# Designing an antibody Fv against the copper chaperone PCu(A)C

The target is the copper chaperone PCu(A)C from Zetaproteobacteria: MLLALLSASPAYADDLLIEDAWVRLSPPVADSTAAYMVVRNTGSESVKLTGVACDVADSAGMHAMRMDGNRMVMSPLSEVGIPANGEARFSPGGSHVMLMGLKHPLKEGEMVEIVFRLSDGENLTLSAPVRDMRAGHAQHSGMH

The starting Fv, numbered sequentially along each chain: VH: QVQLQESGAELVRPGASVKLSCKASGYTFTHYKMNWVKQRPGQGLEWIGNISPSGGFTNYNQKFKDKATLTVDKSSNTAYIQLSSPTSEDSAVYYCTRGDEWGGYWGQGTTLTVSA VL: DIQLTQSPALMSASPGEKVTMTCSASSSVGDMYWYQQKPRSSPKPWIYLTSNLASGVPARFSGSGSGTSYSLTISSMEAEDAATYYCQQFGNFRGTFGGGTKLELK

Here is the predicted structure of the unmutated complex.
Amino acid sequence: MLLALLSASPAYADDLLIEDAWVRLSPPVADSTAAYMVVRNTGSESVKLTGVACDVADSAGMHAMRMDGNRMVMSPLSEVGIPANGEARFSPGGSHVMLMGLKHPLKEGEMVEIVFRLSDGENLTLSAPVRDMRAGHAQHSGMH
Amino acid sequence: QVQLQESGAELVRPGASVKLSCKASGYTFTHYKMNWVKQRPGQGLEWIGNISPSGGFTNYNQKFKDKATLTVDKSSNTAYIQLSSPTSEDSAVYYCTRGDEWGGYWGQGTTLTVSA
Amino acid sequence: DIQLTQSPALMSASPGEKVTMTCSASSSVGDMYWYQQKPRSSPKPWIYLTSNLASGVPARFSGSGSGTSYSLTISSMEAEDAATYYCQQFGNFRGTFGGGTKLELK
Repeated sequence: MLLALLSASPAYADDLLIEDAWVRLSPPVADSTAAYMVVRNTGSESVKLTGVACDVADSAGMHAMRMDGNRMVMSPLSEVGIPANGEARFSPGGSHVMLMGLKHPLKEGEMVEIVFRLSDGENLTLSAPVRDMRAGHAQHSGMH
Repeated sequence: QVQLQESGAELVRPGASVKLSCKASGYTFTHYKMNWVKQRPGQGLEWIGNISPSGGFTNYNQKFKDKATLTVDKSSNTAYIQLSSPTSEDSAVYYCTRGDEWGGYWGQGTTLTVSA
Repeated sequence: DIQLTQSPALMSASPGEKVTMTCSASSSVGDMYWYQQKPRSSPKPWIYLTSNLASGVPARFSGSGSGTSYSLTISSMEAEDAATYYCQQFGNFRGTFGGGTKLELK
């Protein structure tokens, strides 16, 4: 007798790896910030990120950014595809996760939990540290 | 399109509490801080403080901490500033502004006159 | 609160002149915001995040700076640029404005 009750379809989340995750330190003027990461798909099937949520924010979403002249334009993305054996990259100046309506000021080093919804209906949870956006430009961090 | 509509001009007696309003439209109210700025006639800009509608937390210029109280009503997308014990020094134009690191939006200003 | 000192308080420039005004902070700040205000008008966002021009701002304007020292530059003065310019910062979650620089057409 095969134990078919123990057989479960692999969840897409089991094939996804999060790399280089961080949340930009919220600028004092803003009630929003961005999260960045690389989502790598080690599986044989493509996966889509279909939503995102974050408890420290009123709402969260995926966005693309581009320049229109000297003005930045952000456009919401309803989904982001991750090819089989490929990746989705969220980086400054490109696609990113927006955290909108922050419920409290974020602090450098604070860990923020972000939850992605996947195309198979499962969730992928990650924890990302808050970092000062200027950390890469200020190698002598005493300036912050 | 983003609009900030402030309440109309007010004339009050010294000591009477006053509450000015700023109704927001064209965006999700809880996603942005609302700031208040004072400008006396012929004078520069003074930042009073701001409020984050989502969490209700406030930041005040220390000069105004005992003068101004900032609140919001999320159901009506309206921000308020209440001024306690007004004096002639409080006679000014009061602006609400939606802060964002990518730019901002300003209301038209509300003139408050505290009769001497 | 962080103090912002704008210099000069008053200046004049002829059409075509390069204009530079400064904003000094009492302690290091992350970014600077600039506003243009004309008489009987609300301030207009002019420069955000130190160097980015707000919508509709002519390309002759630029902003620069870091730490405690920031500037606004007009590469070639136009008559319509006569206005008062204010700087603002939000360090430690508390905003402050500079005292303003009034720019007059000579």

All structures and binding outcomes here are computed predictions, and none has been measured.

## The heavy-chain loops and their neighbors

The first step is heavy-chain S54D/W102S. S54 hydrogen-bonds to the backbone of target G101, while W102 rests against target M72 and M74. Predicted affinity is far lower, and the variant has no reliable binding pose. Losing a large ring beside the methionines could be costly, as could adding an acid near target D58, but the two cannot be separated.

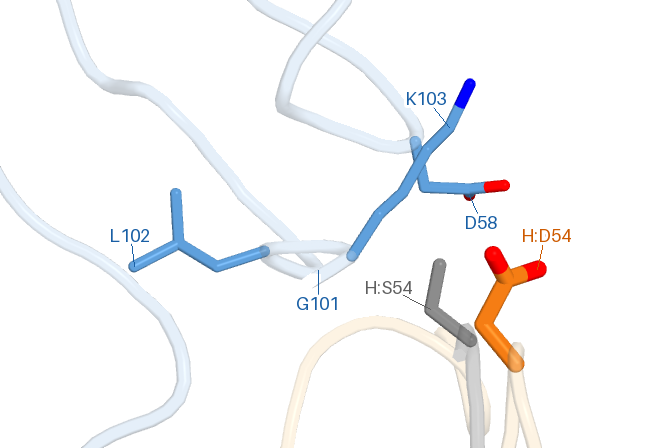
Heavy-chain S54D overlaid on the earlier pose near target D58 and G101–K103, with the old side chain gray, the new one orange and the target's residues blue. Only one of the repeated predictions is pictured each time, with dashes for its possible hydrogen bonds; the discussion ignores those that don't recur across predictions.

Step two combines heavy-chain G55F/Y105L with light-chain S28T. G55 grazes target L102 and K103, and the other two make no lasting contact. The variant ranks far lower, with no dependable placement on the target. A phenyl ring may not fit where glycine sits, though the other substitutions could disturb the loops indirectly.

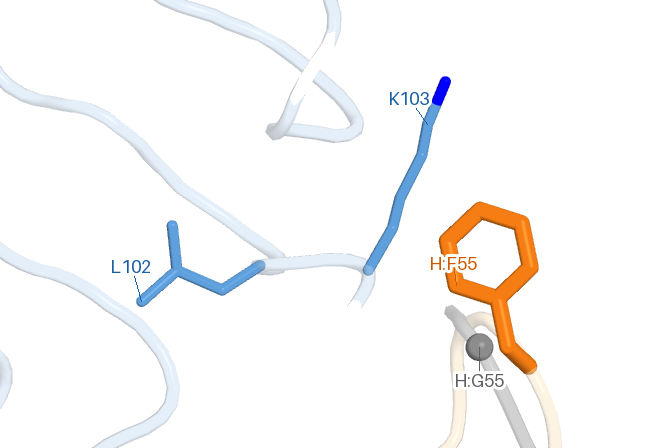
Heavy-chain G55F overlaid on the earlier pose beside target L102 and K103.

Next come heavy-chain S52N/E101I and light-chain F90Y. S52 hydrogen-bonds to target D31, E101 forms a salt bridge with target R24 and touches P27, and F90 lies against target P28 and V29. Predicted binding is sharply reduced and the pose becomes uncertain. Isoleucine cannot keep the salt bridge, but that is only one possible cause.

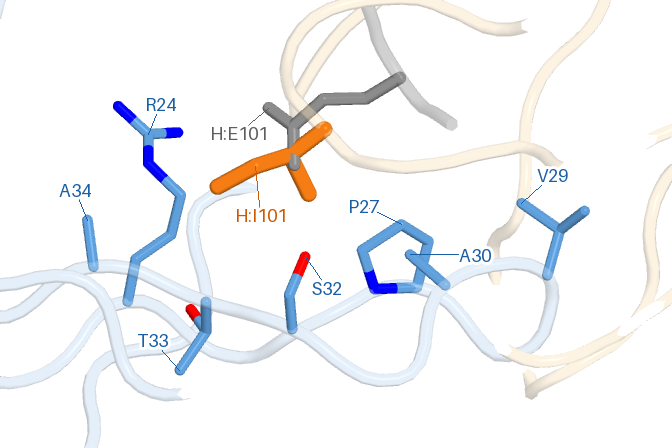
Heavy-chain E101I with target R24, P27 and nearby residues.

Step four is heavy-chain N50Q/G99S. N50 has no stable contact, and G99 only brushes target V29. The pair outperforms the starting design in silico and becomes the incumbent. Q50 just reaches target P28, while S99 packs against target V29 and hydrogen-bonds to its backbone. That bond may help, although this step cannot divide the credit.

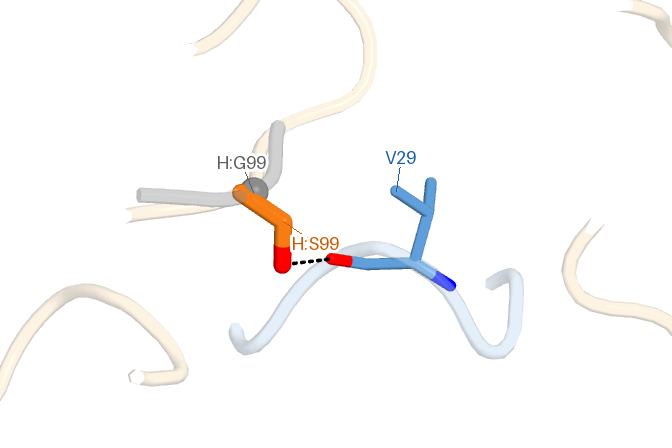
Heavy-chain G99S beside target V29.

## Around target P28–D31

Light-chain F90L replaces the ring that covers target P28 and V29. Predicted affinity is much lower, and no convincing pose emerges. Leucine is also hydrophobic, so the site probably needs the particular shape of phenylalanine. Aromatic faces often pack well against proline, though tyrosine here was also part of a poorly ranked variant.

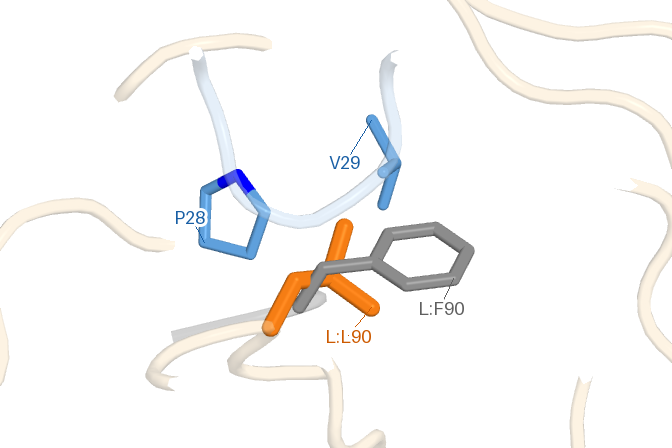
Light-chain F90L with target P28 and V29.

Heavy-chain S52I changes the serine that hydrogen-bonds to target D31. The predicted effect is strongly negative, leaving the complex poorly defined. Isoleucine adds branched bulk and offers the carboxylate no hydrogen bond. Together with the earlier asparagine variant, this suggests that small size may matter as well as polarity.

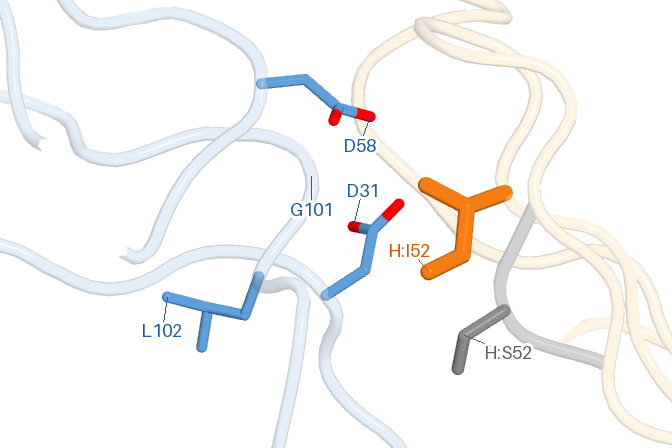
Heavy-chain S52I among target D31, D58, G101 and L102.

## The edges of the interface

In step seven, heavy-chain T30D replaces a threonine that hydrogen-bonds to target D58. The variant ranks lower than the incumbent. D30 sits close to that target aspartate, so a favorable interaction has probably turned into repulsion between negative charges.

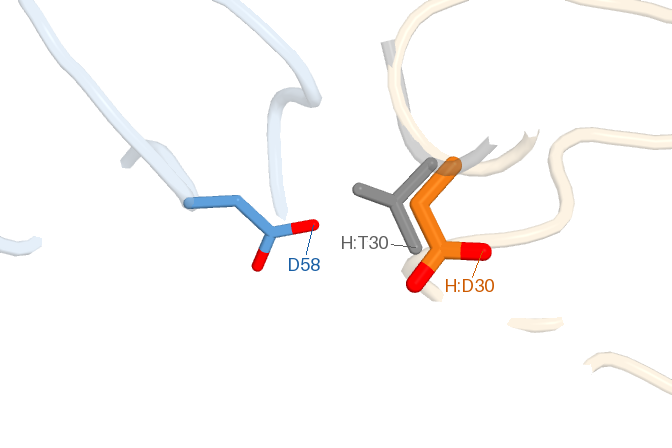
Heavy-chain T30D next to target D58.

Light-chain N52D alters a residue in glancing contact with target M67 and N70. Predicted binding is reduced. D52 has no lasting contact, and although heavy-chain H31 gains a hydrogen bond and packing with target D58, other interactions disappear. Heavy-chain S99 loses its bond to target V29, light-chain Y33 leaves the same valine, and heavy-chain W102 leaves target M72. The cost may lie in this wider rearrangement.

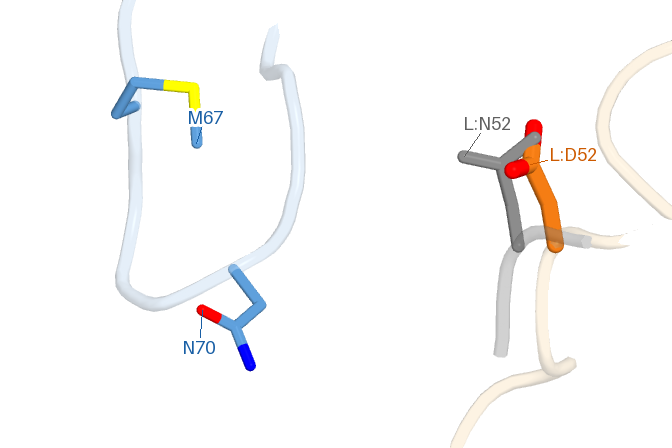
Light-chain N52D near target M67 and N70.

## Target M100 and the G101–P105 loop

Step nine is heavy-chain H31F/K33R/F57R. H31 hydrogen-bonds to target S59 and touches M100. K33 lies along target P28–D31, forming a salt bridge with D31, and F57 rests on target P105. Predicted affinity is far higher, and this becomes the incumbent.

The pose shifts. F31 nestles against target H63, M74, M98 and M100, with its backbone hydrogen-bonded to target S32. R33 keeps the salt bridge and adds hydrogen bonds to the backbone of target P28, V29 and A30. R57 pairs with target D58, although it also packs against the like-charged K103.

Elsewhere, heavy-chain S54 trades target G101 for a hydrogen bond to S59 and packing on M100. Light-chain L49 meets target P27, and heavy-chain T30 loses its bond to target D58. Flexible methionines suit a phenyl ring, and arginine can donate hydrogen bonds in several directions, so any of the substitutions could contribute.

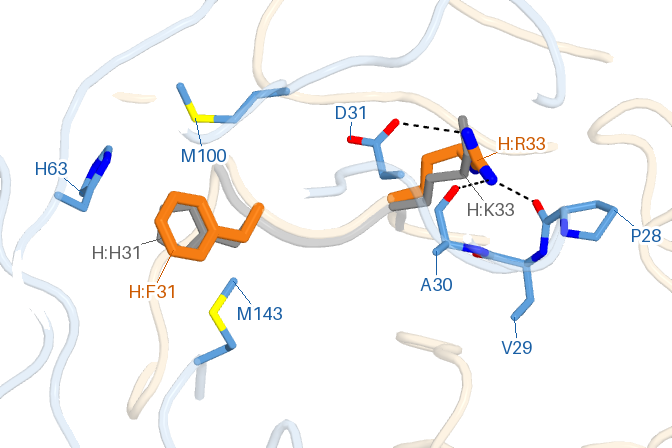
Heavy-chain H31F/K33R with the old binder overlaid on the new pose, near target P28–D31, H63, M100 and M143.

Light-chain F93T follows, changing a ring that touches target P28, L102, H104 and P105. It outperforms the incumbent in silico and takes its place. T93 contacts only target P105, but heavy-chain R57 gains hydrogen bonds to the backbone of target G101 and L102. The smaller side chain may let that target loop settle against the arginine, outweighing the lost packing.

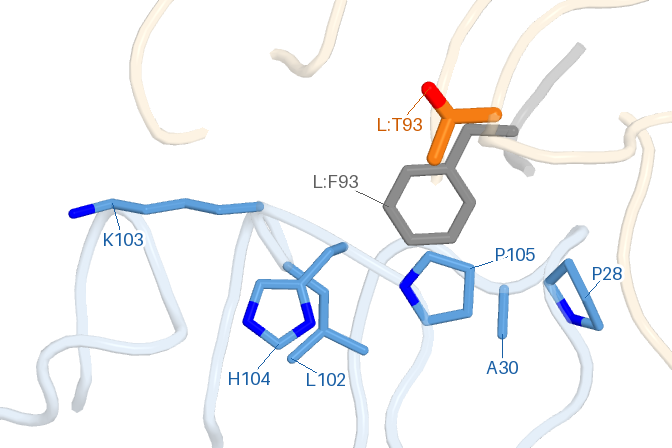
Light-chain F93T with target P28, A30 and L102–P105.

Heavy-chain F31H restores the original histidine at the position facing target H63, M74, M98 and M100. Predicted affinity is lower. H31 keeps the backbone bond to target S32 and most of the packing, but no longer reaches target M74. This isolates a benefit of phenylalanine, probably because its larger, less polar ring better suits the methionines.

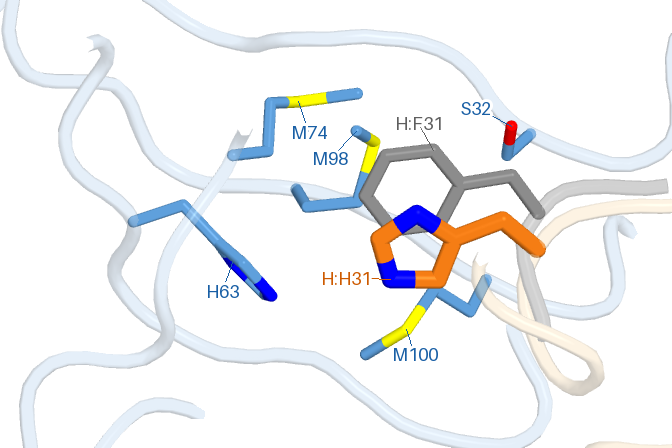
Heavy-chain F31H with target S32, H63, M74, M98 and M100.

## Across the heavy-chain face

Step twelve joins heavy-chain S52K/G55L to light-chain L49M. S52 bonds to target D31, G55 skims target D58, and L49 leans on target P27. The variant ranks far lower and lacks a trustworthy pose. Lysine could in principle pair with the aspartate, but it and leucine both add bulk to one short loop. Crowding is plausible, though no substitution is isolated.

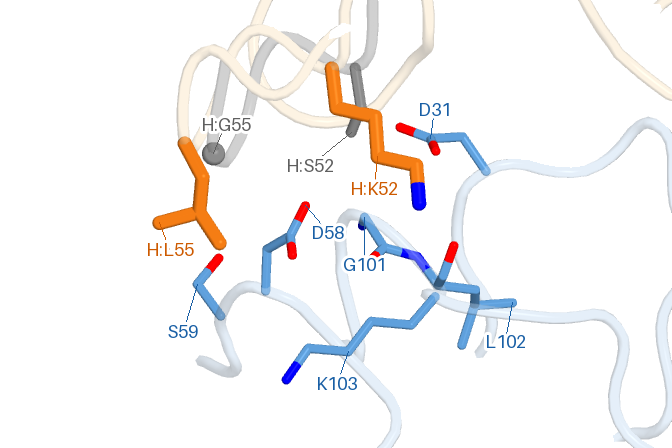
Heavy-chain S52K/G55L overlaid on the earlier pose near target D31, D58, S59 and G101–K103.

Heavy-chain Y27Q/F31W changes a tyrosine that grazes target H144 and the phenylalanine seated among target H63 and the methionines. Predicted binding is greatly reduced. Q27 makes no stable contact, while W31 keeps the methionines and the backbone bond to target S32 but loses H63. These modest differences do not explain so large a drop. Tryptophan may be too big, or Y27 may support its loop.

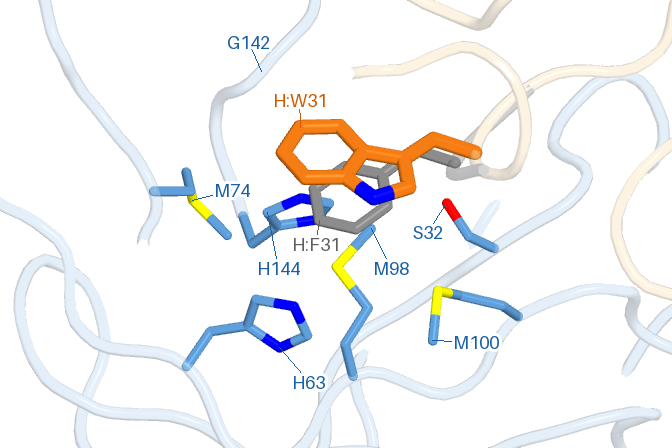
Heavy-chain F31W with target S32, H63, M74, M98, M100, G142 and H144.

Next is heavy-chain R33S/G55F/E101R. R33 grips target P28–D31, G55 lies lightly against target D58, and E101 pairs with target R24 and touches P27. The predicted effect is strongly negative, with no reliable pose. The substitutions remove the charged partners of target D31 and R24, put a positive charge opposite R24, and again enlarge the glycine. Any of these could be responsible.

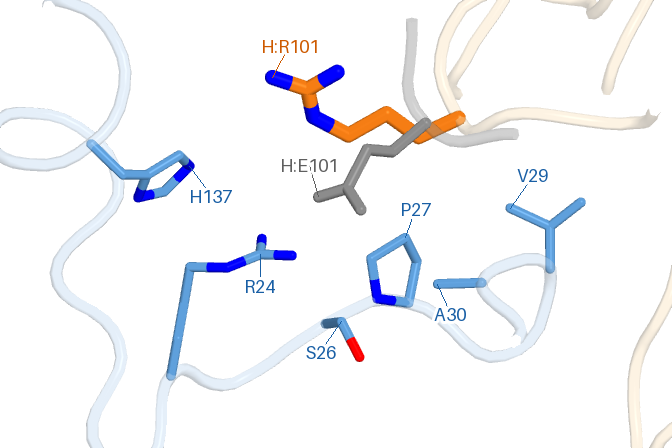
Heavy-chain E101R overlaid on the earlier pose near target R24, S26, P27, V29, A30 and H137.

In heavy-chain T28G/R33K/S54I, the outgoing T28 brushes target M74, R33 binds target P28–D31, and S54 bonds to target S59 beside M100. The variant underperforms the incumbent in silico. G28 has no lasting contact, and I54 packs on target S59 and M100 without the hydrogen bond. K33 still touches target D31 and bonds to P28, but loses the salt bridge and the bonds to V29 and A30. These polar losses probably outweigh new contacts from heavy-chain Y32 to target M143 and H144, and from heavy-chain W102 to target H144.

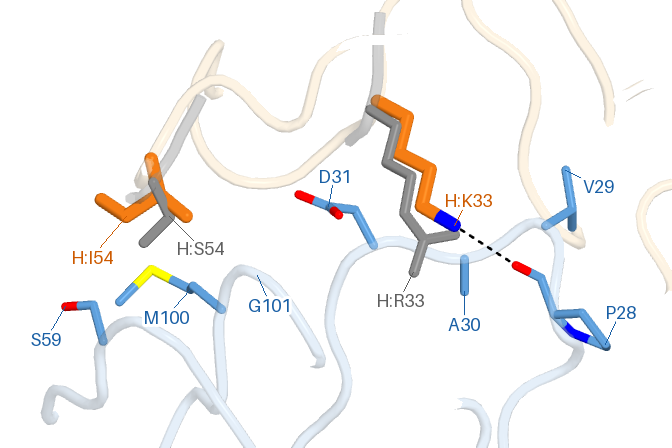
Heavy-chain R33K/S54I with target P28–D31, S59, M100 and G101.

Heavy-chain S99G reverts a serine that by now only grazes target V29. It ranks lower. G99 grazes the same valine, and the backbone of heavy-chain G55 gains a hydrogen bond to target D58, so the contacts do not explain the result. Serine may help by making its loop less flexible.

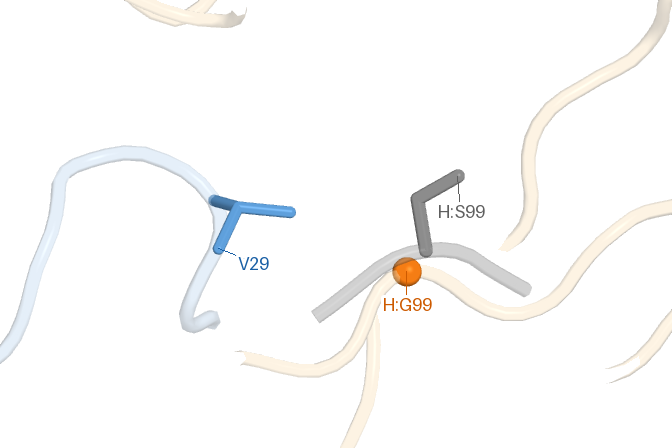
Heavy-chain S99G beside target V29.

## What this target wants

The best design is the incumbent from step ten, carrying heavy-chain H31F/K33R/N50Q/F57R/G99S and light-chain F93T. It ranks far higher than the start, and its interface is predicted with confidence.

Its sequence is: VH: QVQLQESGAELVRPGASVKLSCKASGYTFTFYRMNWVKQRPGQGLEWIGQISPSGGRTNYNQKFKDKATLTVDKSSNTAYIQLSSPTSEDSAVYYCTRSDEWGGYWGQGTTLTVSA VL: DIQLTQSPALMSASPGEKVTMTCSASSSVGDMYWYQQKPRSSPKPWIYLTSNLASGVPARFSGSGSGTSYSLTISSMEAEDAATYYCQQFGNTRGTFGGGTKLELK

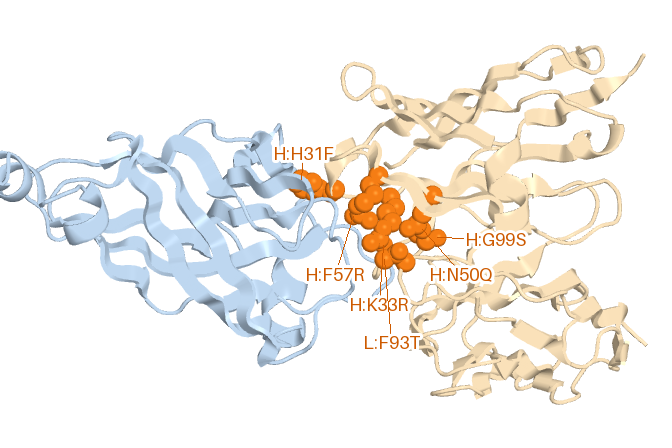
The final complex, with the target pale blue, the binder pale orange and the side chains that differ from the start as orange spheres.

The predictions favor phenylalanine at heavy-chain 31, against target H63, M74, M98 and M100. They also favor a design with complementary charges: heavy-chain R33 at target D31 and the adjoining backbone, heavy-chain R57 at target D58 and the G101–L102 backbone, and heavy-chain E101 at target R24. None of those charged residues was tested alone.

Around these, the preferred design keeps small hydroxyl side chains at heavy-chain 52, 54 and 99 and at light-chain 93. Light-chain F90, Y33 and L49 cover target V29 and P27, while heavy-chain Y32 and W102 meet target H144 and H137.

The predictions argue against aspartate at heavy-chain 30 or light-chain 52, and against leucine at light-chain 90. Extra bulk at heavy-chain 52 or 55 appears only in variants that rank far lower, although glycine 55 was never changed alone. More contact is not always favored either: light-chain T93 touches less of the target than the phenylalanine it replaces, yet gives higher predicted affinity.